Mutational analysis of a minibinder against a core-binding domain protein

The target is a core-binding (CB) domain-containing protein from Fodinibius.

Target sequence: MAQSPLLSKMRTEIRRQQYSYFTERAYIKWVVQFVKYHNMQHPSELDEEDVLRFLIYLEENKEYSLPIQKQALCALLFLYDRILNKPLKTLSRPQVFES

Starting minibinder: SFTLKDAVRFLHGLKPEDVENMSDDELRDLADKAIEKQANQIADPAEYLSDPEAYERYMGEYIDIVAEADGLTDEESEEFMAEIDRKLNGEDNQ

Predicted starting complex, target first:
């Protein structure tokens, strides 16, 4: 059986933080759904705009509650900051709309 | 563009002016606090054991909905992500 280095690192860190099995399972499922949504692309190849697009997708699904949307975002913040060491940037690039 | 300021605002229910002058360290601290709170809120069934129906409706039902929607078992999720990891590592010699 193949094992994912990414998921192994996630499980190790989640358990080190003493989060429950429910949180571990939820975070892993969110990462899988995020990858599926982005056409099987590894999260290390995605950026802040890709996170936003996934959140908009979740919001458009009227069956997802606000707590579940926050859960998904927390899972992705955990992934990028603590597992991939690629934290979200704090400043956006200015967009210039001059004609 | 989406930034950590936007994420922090969403997670904490804050307005743009509340985060406008926060430093990077303050924003990261708030993000860490949101993760800790949310992860432990889901992960503390003892707070919900006195009313298990409330827990099931509010938190467990939505977790189950997400698990059902993806359709994969834990083993299938592992194998799926193992393939994705292999592609990233550049093991094209298989």
């Amino acid at each position: 059986m193949a094992q994912s280095p990414l998921l192994s690192k996630m499980r190790t860190e989640i358990r080190r933080q003493q989060y429950s099995y429910f949180t571990e399972r939820a975070y892993i499922k969110w990462v899988v759904q995020f990858v599926k949504y982005h056409n099987m692309q590894h999260p290390s190849e995605l950026d802040e705009e890709d996170v936003l697009r996934f959140l908009i997708y979740l919001e458009e699904n009227k069956e997802y509650s606000l707590p579940i949307q926050k859960q998904a975002l927390c899972a992705l913040l955990f992934l990028y900051d603590r597992i991939l060491n690629k934290p979200l940037k704090t400043l956006s690039r200015p967009q210039v709309f001059e004609s | 563009s989406f930034t950590l300021k936007d994420a922090v605002r969403f997670l904490h229910g804050l307005k743009p002016e509340d985060v406008e002058n926060m430093s990077d360290d303050e924003l990261r601290d708030l993000a860490d606090k949101a993760i800790e709170k949310q992860a432990n809120q889901i992960a503390d069934p003892a707070e919900y054991l006195s009313d298990p129906e409330a827990y099931e409706r509010y938190m467990g039902e939505y977790i189950d909905i997400v698990a059902e929607a993806d359709g994969l078992t834990d083993e299938e999720s592992e194998e799926f992500m193992a393939e994705i990891d292999r592609k990233l590592n550049g093991e094209d010699n298989q």

Every structure and every effect on binding described here comes from computation rather than from experiment.

The first candidate, A34L, is predicted to destabilize the complex strongly relative to the starting design, which serves as the reference. In binder helix 3, Ala34 only grazes target Cys74, whereas leucine packs against it. However, binder Phe2 and Leu4 lose their hydrogen bonds to target Glu49 and Lys89, suggesting that the added bulk displaces the binder's N-terminal segment.

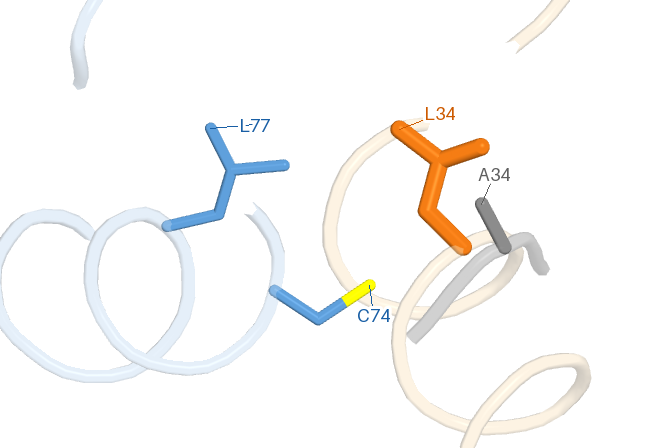
A34L with target Cys74 and Leu77, showing the old side chain in gray, the new one in orange and target residues in blue. Here and below, any dashes link polar atoms that lie close in one sampled model; the text goes by what most predictions agree on, which may be fewer bonds.

E79R, in helix 5, is predicted to be tolerated but brings no gain, so the reference stands. Glu79 makes only marginal contact with target Ala2 and the arginine finds no steady partner, which may explain why reversing the charge matters little.

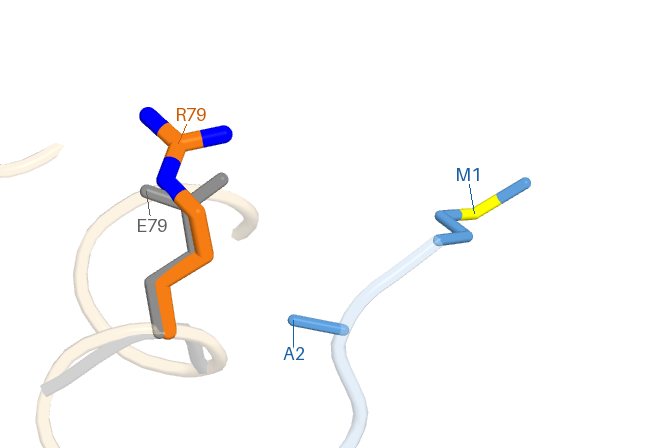
E79R with target Met1 and Ala2.

With I35L, the modelled interface is essentially unchanged. Ile35 in helix 3 rests against target Cys74, Leu77 and Phe78. Leucine keeps the latter two and exchanges Cys74 for Arg82, so this largely hydrophobic patch appears to accept either isomer.

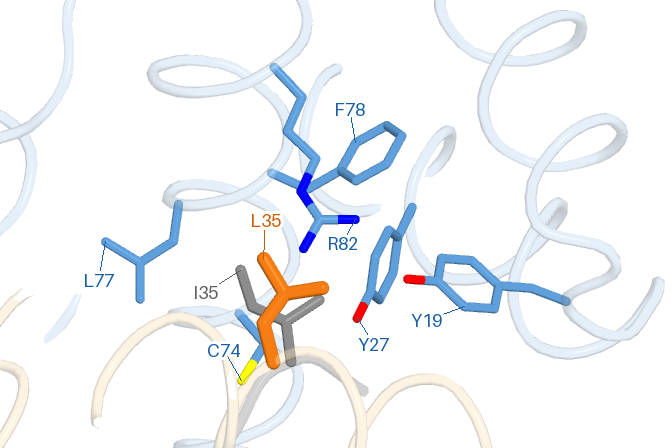
I35L with target Tyr19, Tyr27, Cys74, Leu77, Phe78 and Arg82.

L11R/A43G is predicted to impair binding severely. In helix 1, Leu11 packs against target Lys70, Leu73 and Cys74, while arginine turns to Leu91 and hydrogen-bonds to its backbone. In helix 3, Gly43 trades alanine's contact with target Ser20 for a backbone hydrogen bond to Tyr27. The pose shifts and N-terminal contacts break. A charge at a hydrophobic site is a plausible cause, although neither mutation is tested alone.

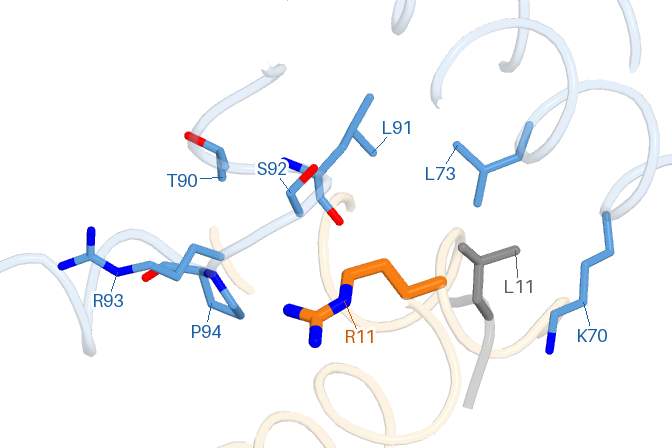
L11R with target residues including Lys70, Leu73, Thr90 and Leu91.

E78D/R86M leaves predicted binding about the same. In helix 5, Asp78 gives up glutamate's packing against target Gln3 and Leu7 but retains the salt bridge to Arg11 and the hydrogen bond to the Ser4 backbone, which may be the more important interactions. Binder position 86 has no steady target contact in either form.

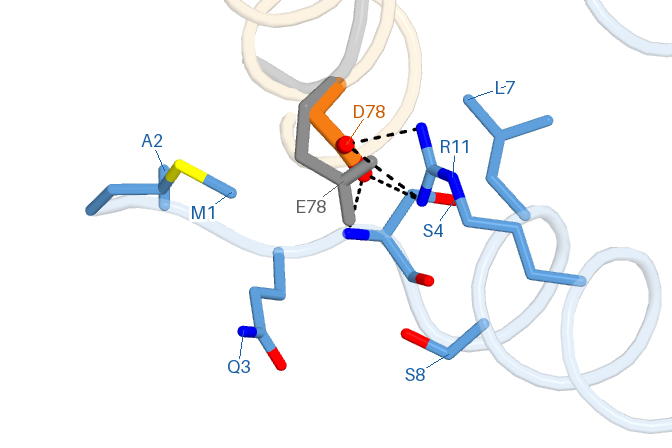
E78D with target residues including Gln3, Ser4, Leu7 and Arg11.

The helix 4 mutation Y55Q is predicted to be neutral. Neither tyrosine nor glutamine engages the target consistently, so removing the ring probably costs the interface little.

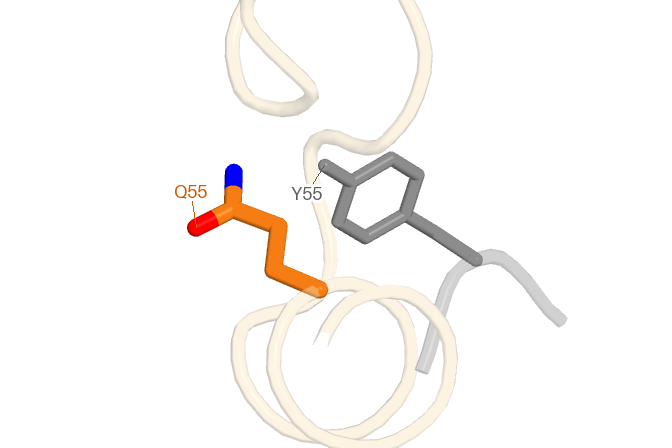
Y55Q, with the old binder laid onto the new pose and no target residue near enough to draw.

M81S is predicted neither to stabilize nor to destabilize the complex. Met81 in helix 5 packs against target Leu7, Val32 and Val35. Serine instead touches Pro5 and Leu6 and hydrogen-bonds to the backbone of Leu6 and Leu7. These polar interactions, along with new contacts from binder helix 4, may offset the lost packing.

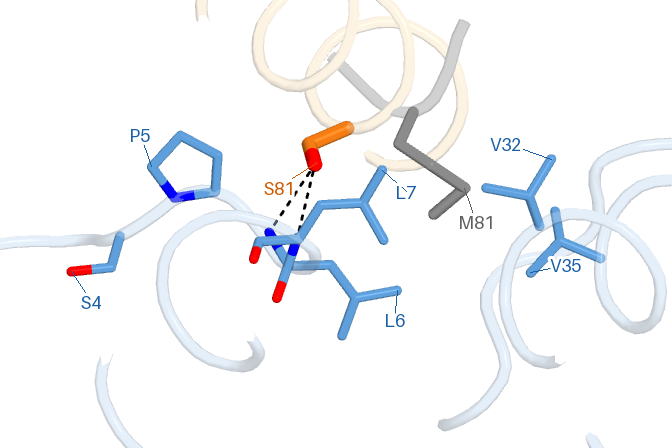
M81S with target Ser4, Pro5, Leu6, Leu7, Val32 and Val35.

The modelled interface deteriorates sharply with L11N/I42V. In the reference, Leu11 lies against target Lys70, Leu73 and Cys74, and Ile42 against target Gln71. The candidate cannot be placed reliably on the target, so its contacts are unknown. Both candidates with a polar residue at position 11 fare badly, which suggests a need for hydrophobicity there, but each carries a second mutation.

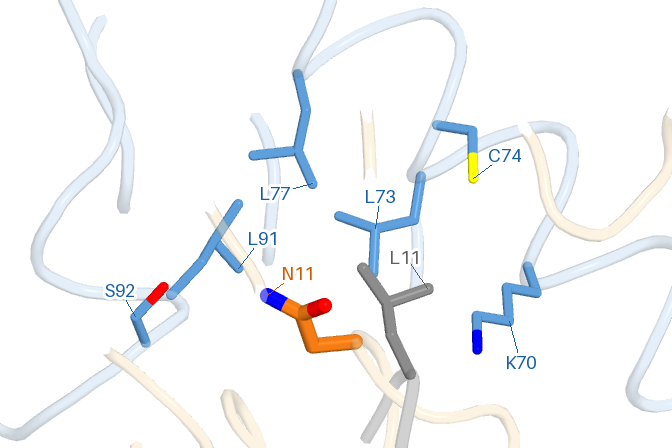
L11N with target Lys70, Leu73, Cys74, Leu77, Leu91 and Ser92.

L4W is predicted to be highly damaging. Leu4 in helix 1 contacts target Leu88 and Thr90 and shares a main-chain hydrogen bond with Lys89. Tryptophan also reaches target Glu48, Leu73 and Leu77, but that bond disappears, and binder Phe2 and Thr3 lose contacts. The large ring appears to gain its packing by unseating the surrounding backbone.

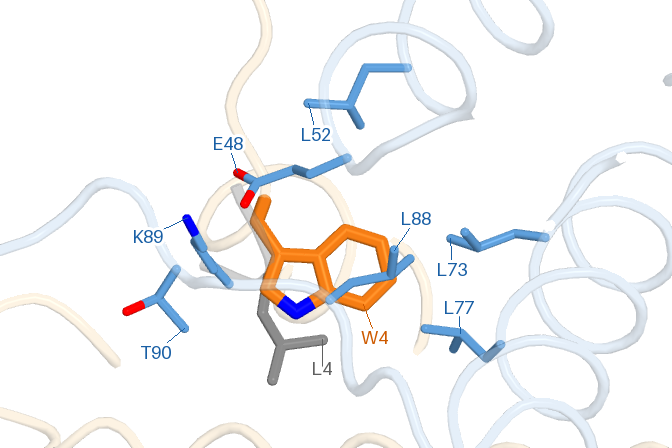
L4W, with the old binder laid onto the new pose, near target residues including Glu48, Leu73, Leu77, Leu88, Lys89 and Thr90.

I65K has no appreciable effect on predicted binding. Ile65 in helix 4 touches target Tyr64, whereas lysine lies along target Glu63 and Ile68 and hydrogen-bonds to the Glu63 backbone. Its long aliphatic chain and polar tip seem to make an even exchange.

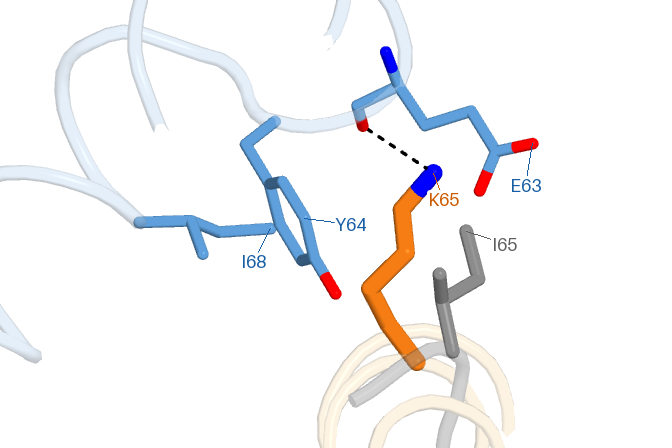
I65K with target Glu63, Tyr64 and Ile68.

Y55W is predicted to be tolerated, without benefit. Like tyrosine and glutamine at this position, tryptophan makes no lasting target contact, consistent with a site outside the working interface.

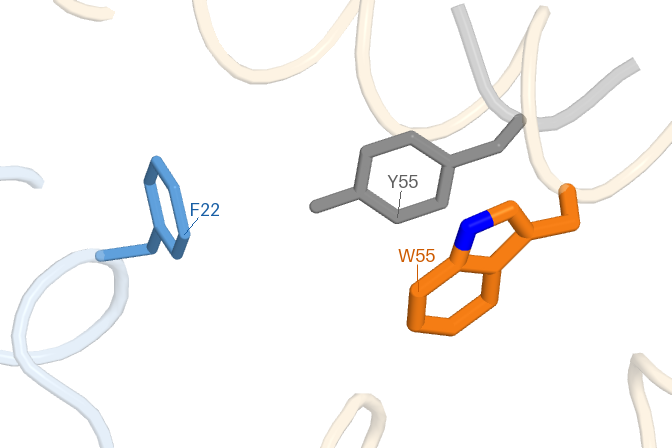
Y55W with target Phe22.

T3I is predicted to destabilize the complex greatly. Thr3, in the N-terminal loop, lies against target Thr90, Leu91 and Ser92. Isoleucine moves to target Glu48, Val51 and Leu52, the patch used by binder Phe2, which loses most of its contacts. The new hydrophobic side chain apparently competes with its neighbour for one site.

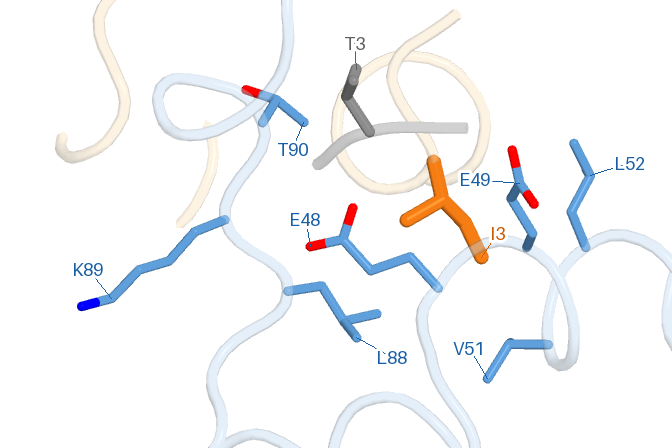
T3I with target residues including Glu48, Val51, Leu52 and Thr90.

With E36K/S77D, the modelled interface improves, and this candidate becomes the reference. In helix 5, the hydrogen bond from Ser77 to target Lys29 gives way to a salt bridge from Asp77, which also touches target Val32. Binder Asp70 gains a salt bridge to target Lys36. In helix 3, the binder's own new Lys36 only brushes target Tyr19, to which glutamate was hydrogen-bonded. Charge pairing with the target's lysines is the likelier source of the gain, although the two mutations are not separated.

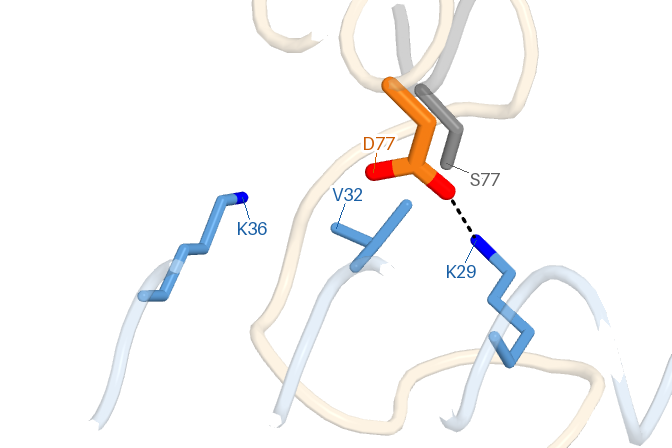
S77D with target Lys29, Val32 and Lys36.

Added to the new reference, M81W is predicted to impair binding and is not kept. Met81 contacts target Leu7 and Val35, while tryptophan spreads across Ser4, Leu6, Leu7, Ile28, Val31 and Val32. Meanwhile, binder Asp70 loses its salt bridge to target Lys36, Asp77 its contact with target Val32, and Glu78 its hydrogen bond to target Ser4. Since serine is tolerated here in the starting design, excess bulk is the probable problem.

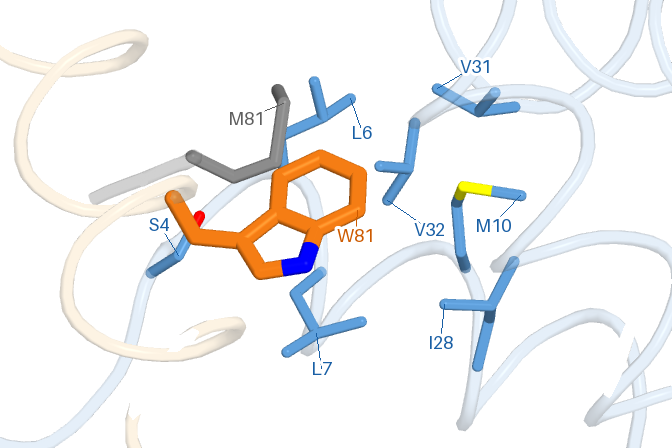
M81W with target residues including Ser4, Leu6, Leu7, Ile28, Val31 and Val32.

Y58W/E61L, in helix 4, is predicted to be damaging. In the current reference, Tyr58 packs against target Ile68 and hydrogen-bonds to Gln71, while Glu61 touches target Tyr64 and Ile68 and hydrogen-bonds to both the side chain and backbone of Ser65. Trp58 instead meets target Phe22, and Leu61 scarcely reaches target Gln71. Losing these hydrogen bonds probably explains the result, though each mutation's share is unknown.

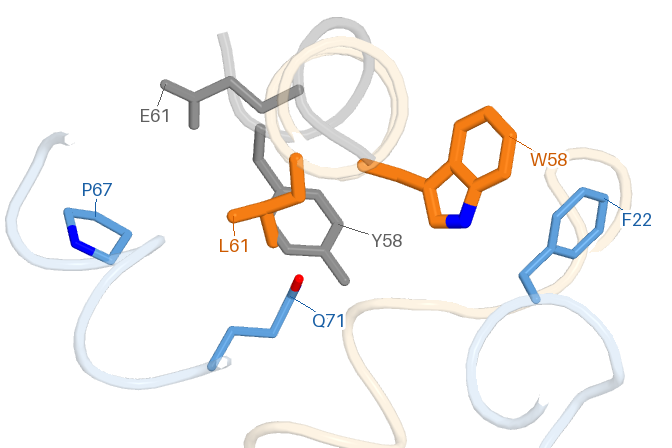
Y58W/E61L, with the old binder laid onto the new pose, near target Phe22, Pro67 and Gln71.

Q38D is predicted to stabilize the complex and is carried forward. In the reference, Gln38 in helix 3 contacts target Lys70, Gln71 and Cys74 but lacks the hydrogen bond to Tyr27 that it makes in the starting design. Aspartate restores that bond while keeping Gln71 and Cys74. Its short side chain and charged acceptor may suit the tyrosine hydroxyl better.

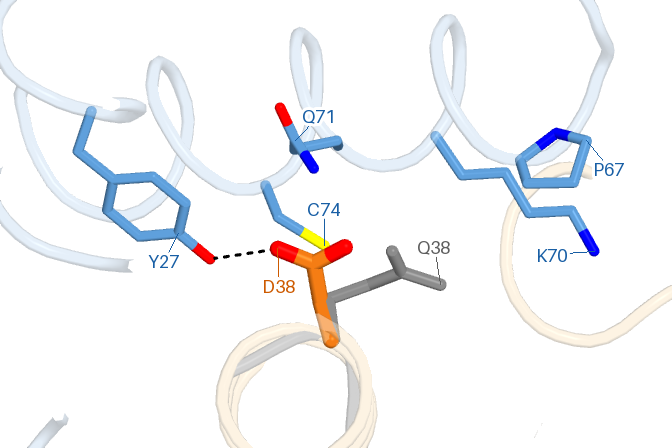
Q38D with target Tyr27, Pro67, Lys70, Gln71 and Cys74.

The best design overall is E36K/Q38D/S77D. Its interface is modelled with confidence, and it is predicted to bind far better than the starting design.

Final sequence: SFTLKDAVRFLHGLKPEDVENMSDDELRDLADKAIKKDANQIADPAEYLSDPEAYERYMGEYIDIVAEADGLTDEEDEEFMAEIDRKLNGEDNQ

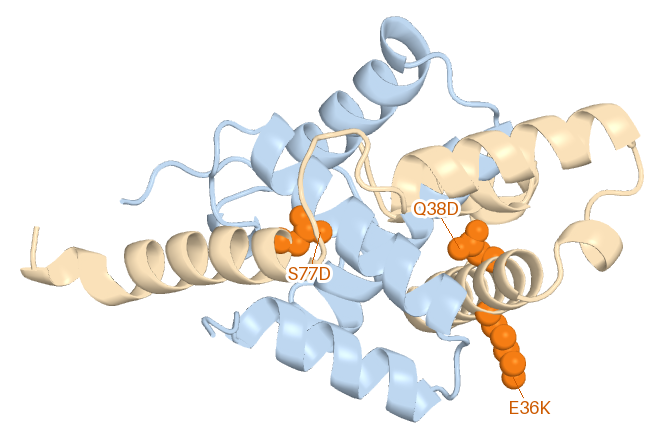
The whole final complex, with the target in pale blue, the binder in pale orange and the E36K/Q38D/S77D side chains as orange spheres.

Against this target, the predictions favor closely fitted hydrophobic side chains supported by specific polar pairs. The binder's N-terminal segment appears especially sensitive, with Phe2 against target Glu48 and Leu52, a small polar Thr3 beside target Thr90, and Leu4 bonded to the target backbone at Lys89. Binder Phe10, Leu11 and an isoleucine or leucine at position 35 cover target Leu73, Cys74, Leu77 and Phe78. In helix 5, Phe80, Met81 and Ile84 cover the surface around target Val35, although position 81 also accepts serine.

The favored polar partners are mostly acidic: binder Asp38 for target Tyr27, Asp77 for target Lys29, glutamate or aspartate at 78 for target Arg11, and Glu61 for target Ser65, alongside Tyr58 for target Gln71. Binder positions 55, 65, 79 and 86 tolerate the substitutions tried. The predictions argue against added bulk at 4, 34 and 81, a hydrophobic residue at 3 and, less certainly, polar residues at 11 or removal of the hydrogen bonds at 58 and 61. Extra contact at one side chain tends not to help when neighbouring interactions are lost.